The binder covers a mostly helical patch of the lysine methyltransferase SMYD2 from the bat Myotis brandtii, where acidic side chains lie among hydrophobic ones beside a short loop. The binder is an antibody Fv. Every structure and every effect on binding described here comes from computation, not experiment.

Target sequence: MCGHFPQDKAKVKIRKLNDPPKAEAIRDMVRYARNVIEEFRRAKHYKYILDSWGEFTCMSELLEICELSQEKMSSVFEDSNVYMLHMMYQAMGVCLYIQDWEGALRYGQKIIKPYR

Starting binder: VH: QVQLVQSGAEVKKPGSSVKVSCKASGGIYNLPKLGWVRQAPGQGLEWVGSVFPSVGVPNYARKFQGRVTITADKSSNIAYMELTSLRFEDTAVYYCARVESGLSSSSRGKRYAVMDVWGQGTTVTVSS VL: QSALTQPPSASGSPGQSVTISCTGTYNDDGYYEYISWYQQHAGKVPKLMIFENSKRPSGVPDRFSGSKSGNTASLTVSGLQAEDEADYYCSSYVTSTYTFVFGGGTKLTVL

Binder residues carry H: for the heavy chain or L: for the light chain, and target residues have no prefix. Numbering is sequential along each chain. Each mutant is made from and compared with the reference, the best design so far.

At the start, H:F52, H:V55 and H:V57 in CDR-H2 cover a strip that includes V36, I65 and L68. H:K33 and H:R111 form salt bridges with E64, and L:Y93 hydrogen bonds to it. L:Y98 lies along the same helix.

Q: How does binding shift, if at all, with G to K at position H:56?

A: It isn't predicted to shift appreciably. Like the glycine, the lysine in this CDR-H2 position only grazes Y32, and it finds no acidic partner. Contacts appear elsewhere, H:Y29 with Y46 and H:R108 with W101, but bring no clear benefit. The reference stays.

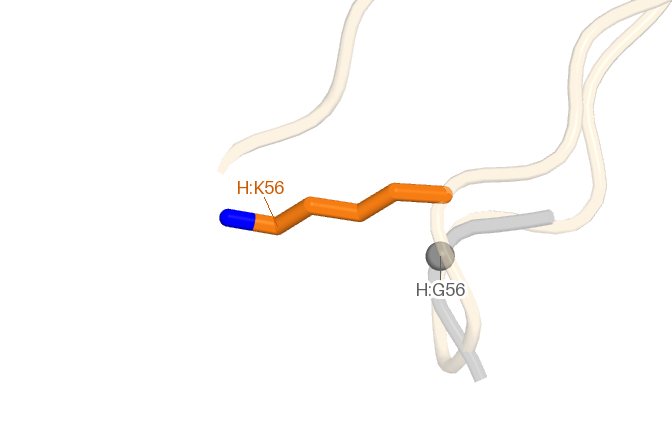
G to K at H:56, with no target residue near enough to draw; close-ups show old side chains in gray, new ones in orange and target residues in blue. The close-ups each come from a single predicted structure, whose polar contacts are dashed; the text follows the consensus of the predictions, so the two can differ.

Q: What's the likely effect of F to N at position H:52 with S to G at position H:101?

A: Likely a large loss in binding. The phenylalanine rests against E61, E64 and I65, which the smaller asparagine hardly reaches. In CDR-H3, glycine gives up the serine's hydrogen bond to E61. The binder moves, gaining some contacts but losing others, including the bond from L:Y93 to E64. Either change could be responsible, and neither is kept.

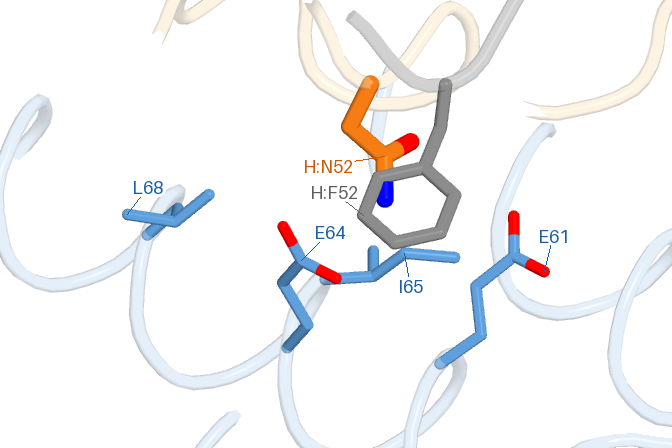
F to N at H:52, with E61, E64, I65 and L68.

Q: Is the mutant with L to I at position H:31 and V to P at position H:55 going to bind the target worse?

A: No, about equally, by prediction. Neither residue at H:31, in CDR-H1, holds a lasting contact. Proline at H:55 keeps the valine's contacts with E39 and I65 and adds V36, while H:S54 gains a hydrogen bond to E39. One compact nonpolar side chain seems able to replace another here. The reference is unchanged.

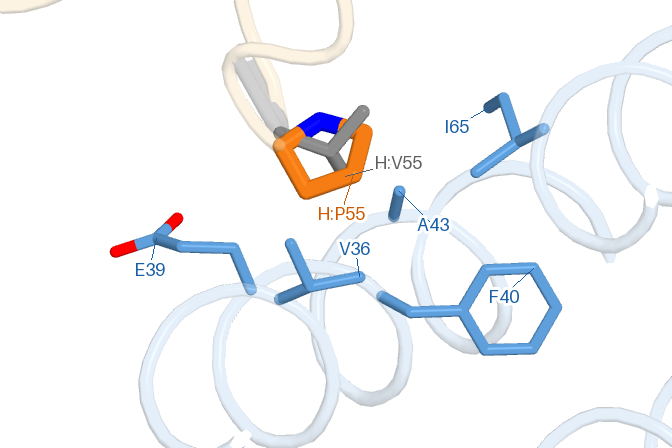
V to P at H:55, with V36, E39, F40, A43 and I65.

Q: Can you tell me how binding shifts with F to Q at position H:52 and G to Y at position H:56?

A: It is predicted to shift sharply downward. The mutant cannot be placed reliably on the target, so its contacts are unknown. Losing the ring over I65 may be costly, or tyrosine may fit poorly where glycine skims Y32. Both changes are dropped.

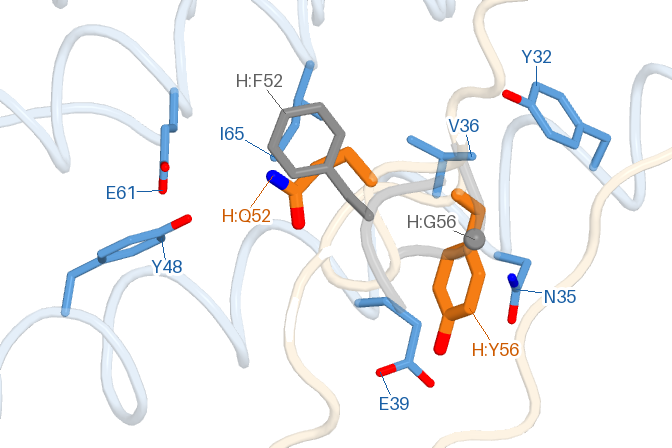
F to Q at H:52 and G to Y at H:56, laid onto the earlier design's pose, near Y32, V36, E39, E61 and I65.

Q: What's the likely effect of F to Y at position H:52?

A: Likely no real change. The ring still covers E64 and I65, trades E61 for L68, and hydrogen bonds to E64 through its new hydroxyl. That glutamate already has several polar partners, which may be why another adds little. The reference keeps phenylalanine.

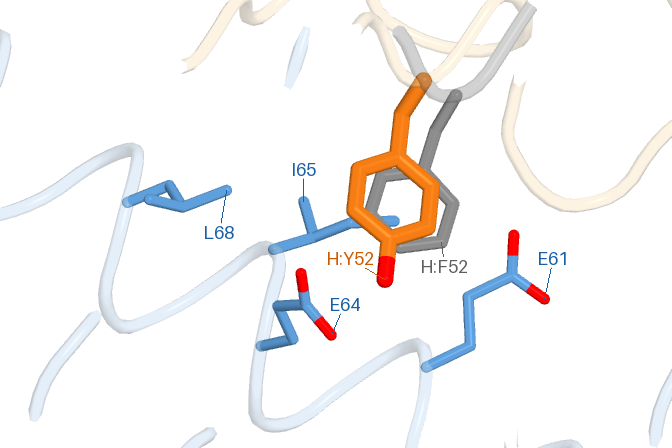
F to Y at H:52, with E61, E64, I65 and L68.

Q: Will P to E at position H:32 with Y to L at position L:98 make the binder hold the target less well?

A: Yes, far less well, the model predicts. No dependable pose emerges. In the reference, the CDR-H1 proline sits at the edge of E61, so a glutamate could meet repulsion. The CDR-L3 tyrosine lies against E64, E67 and L68 and hydrogen bonds to E67, a bond leucine's side chain cannot make. The two effects can't be separated, and the pair is discarded.

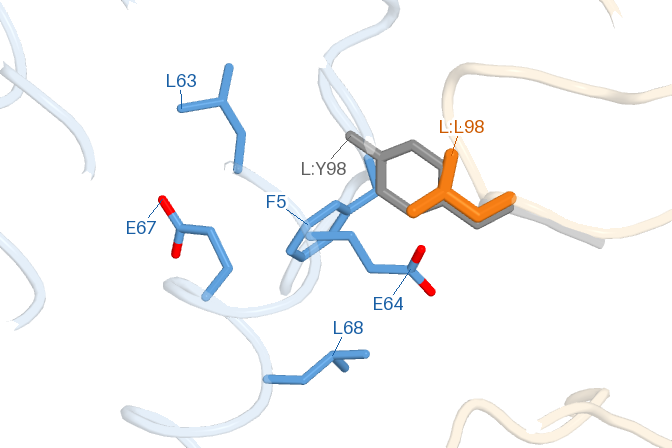
Y to L at L:98, with L63, E64, E67 and L68.

Q: Which way, if any, does binding shift with Y to P at position H:29?

A: It shifts upward in the prediction, and this mutant becomes the reference. Neither side chain contacts the target steadily. The gains are in CDR-H2, where H:F52 reaches L68, H:V55 reaches V36 and H:V57 reaches Y32. Proline restricts the backbone and may settle CDR-H1 and its neighbors. Contacts alone don't explain the result, since similar ones appear with tyrosine at H:52 to no benefit.

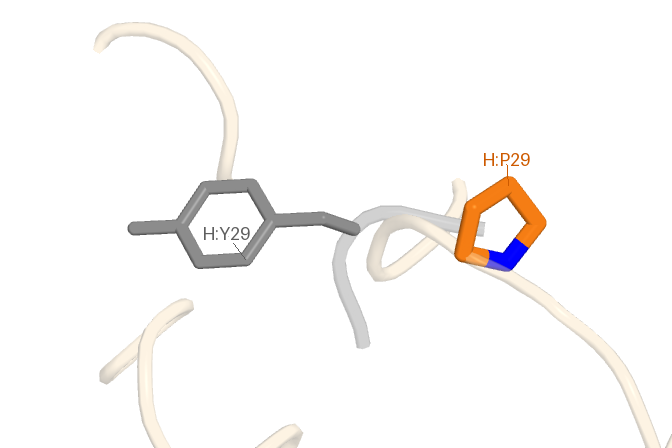
Y to P at H:29, with the old binder laid onto the new pose and no target residue close enough to draw.

Q: What's the likely effect of K to Y at position H:33 with G to Q at position H:109?

A: Likely a large loss in binding. The model finds no convincing placement. Tyrosine removes the charge that pairs H:K33 with E64. In CDR-H3, H:G109 makes a backbone-to-backbone hydrogen bond with I98, an approach that a side chain might disturb. Either could matter, and the reference stands.

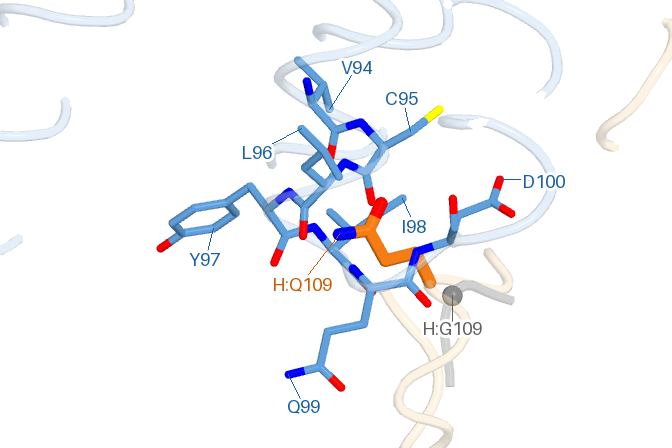
G to Q at H:109, laid onto the earlier design's pose, near Y97, I98, Q99 and D100.

Q: Is the mutant with P to T at position H:58 and L to D at position H:103 going to bind worse?

A: No, it is predicted to bind better, and it becomes the reference. The CDR-H3 leucine, which by now leans on I98, gives way to an aspartate that hydrogen bonds to S60. Threonine just brushes L68, where proline has no steady contact. The binder repositions, losing the CDR-H2 contacts gained with H:P29, while H:V57 meets V36 and I65 and the backbone of H:V55 bonds to N35. An acid can apparently suit this acidic surface when it finds a hydrogen bond donor, though the credit belongs to the pair.

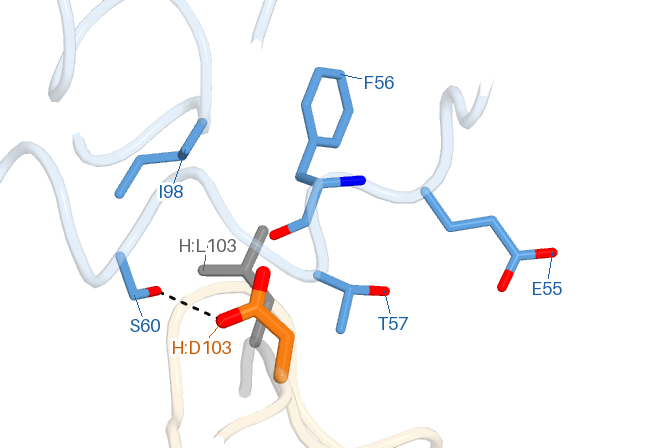
L to D at H:103, with E55, F56, T57, S60 and I98.

Q: How does binding shift, if at all, with R to Y at position H:111 and V to Y at position H:114?

A: The predicted shift is upward, and both CDR-H3 changes join the reference. H:Y111 replaces the arginine's salt bridge to E64 with a hydrogen bond, keeps the contact with S60, and also lies against C58 and E64. H:S101 now touches C58, and H:D103 bonds to the backbone of M59 and S60, where a helix begins and NH groups are typically free. A closer fit may outweigh the lost charge. H:114 has no steady contact before or after, but could help indirectly.

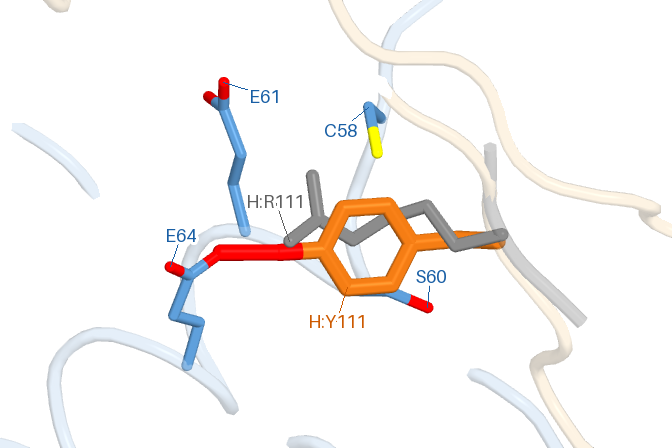
R to Y at H:111, with C58, S60, E61 and E64.

Q: What's the likely effect of F to Y at position H:52 with R to K at position H:108?

A: Likely a loss in binding. Tyrosine adds contact with F56 and a hydrogen bond to E64, but the shorter lysine fails to keep the arginine's salt bridge from CDR-H3 to E102. H:S101 also loses its packing against C58 and E61, and H:D103 its bond to M59. Tyrosine alone is neutral in the starting design, which points toward the lysine, but the background now differs. Neither is kept.

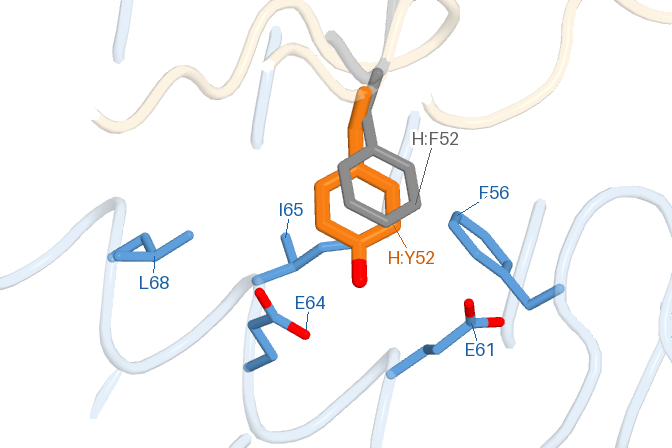
F to Y at H:52, with F56, E61, E64, I65 and L68.

Q: Is binding going to be worse with G to F at position H:109 and Y to I at position L:98?

A: Yes, it is expected to be much worse. Phenylalanine presses against I98, Q99 and D100, where glycine now only skims I98. Isoleucine keeps E64 and L68 but loses E67 and its hydrogen bond, and the pose moves. The added bulk may displace CDR-H3, or the missing tyrosine may be the problem. The reference stays.

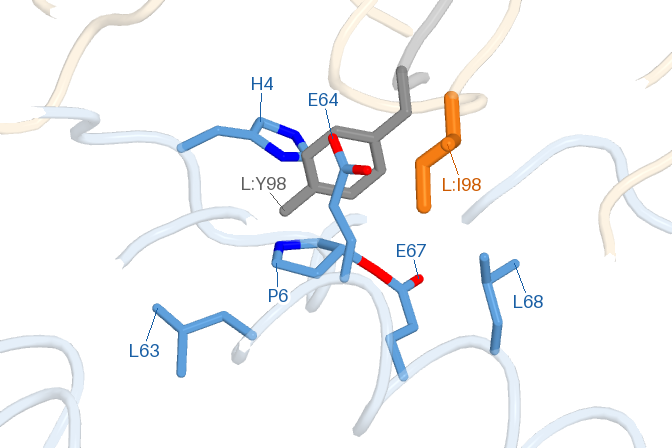
Y to I at L:98, with L63, E64, E67 and L68.

Q: Can you tell me how binding shifts with F to R at position H:52?

A: It shifts downward in the model. Arginine forms salt bridges with E55 and E61 and touches F56 and I65, but leaves E64. Meanwhile H:V57 comes away from V36 and I65, and the framework residue H:K74 loses its salt bridge to E39. The new charge pairs seem not to repay those losses, so phenylalanine remains.

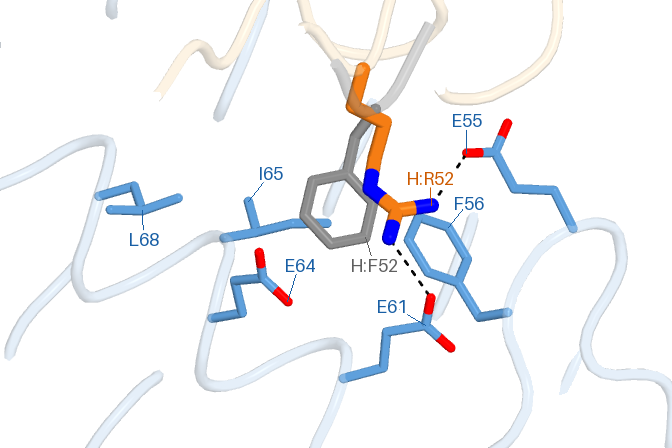
F to R at H:52, with E55, F56, E61, E64, I65 and L68.

Q: What's the likely effect of F to Y at position H:52 with T to A at position H:58?

A: Likely a loss in binding. Tyrosine bonds to E64 and extends to E55 and F56, while alanine, like threonine, scarcely meets L68. The pose moves, bringing H:K74 near the similarly charged R42. H:S101 loses packing against C58 and E61, and H:D103 its bond to the S60 backbone. CDR-H3 loosens in both later mutants with H:Y52, so that residue may suit the remodelled loop poorly. The changes are dropped.

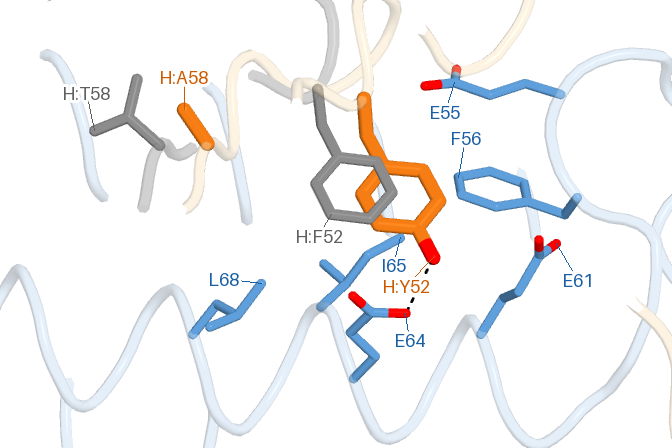
F to Y at H:52 and T to A at H:58, with E55, F56, E61, E64, I65 and L68.

The best design carries H:P29, H:T58, H:D103, H:Y111 and H:Y114. It is predicted to bind far better than the starting binder, with a confidently modelled interface.

Final binder: VH: QVQLVQSGAEVKKPGSSVKVSCKASGGIPNLPKLGWVRQAPGQGLEWVGSVFPSVGVTNYARKFQGRVTITADKSSNIAYMELTSLRFEDTAVYYCARVESGDSSSSRGKYYAYMDVWGQGTTVTVSS VL: QSALTQPPSASGSPGQSVTISCTGTYNDDGYYEYISWYQQHAGKVPKLMIFENSKRPSGVPDRFSGSKSGNTASLTVSGLQAEDEADYYCSSYVTSTYTFVFGGGTKLTVL

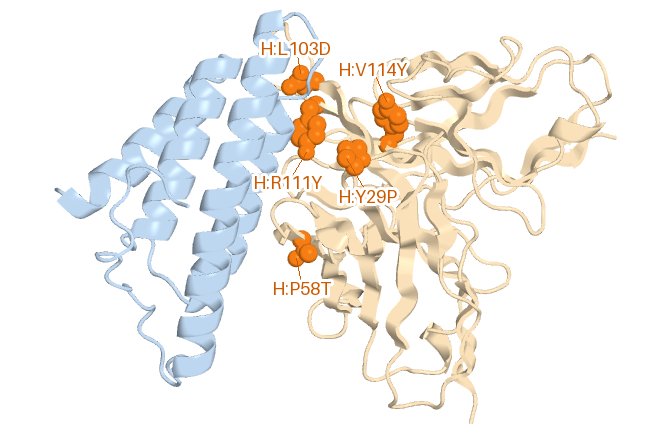
The whole final complex, with the target in pale blue, the binder in pale orange and the side chains that differ from the start as orange spheres.

For this target, the predictions favor nonpolar cover over V36, I65 and L68, supplied by phenylalanine at H:52 and compact side chains at H:55 and H:57. They favor ringing E64 with H:K33, L:Y93 and H:Y111, and meeting the stretch from C58 to E61 with the short polar side chains of H:S101 and H:D103. Around this core, the best design keeps L:Y98 on E67, H:K74 on E39 and H:R108 on E102. Proline is preferred to tyrosine at H:29, even without direct contact.

The predictions argue against replacing the ring at H:52 with a polar or charged side chain, and against adding positive charge simply because the surface is acidic. Enlarging H:G109, putting an aliphatic residue at L:98 and removing the charge at H:33 also look risky, although each is seen only alongside another change.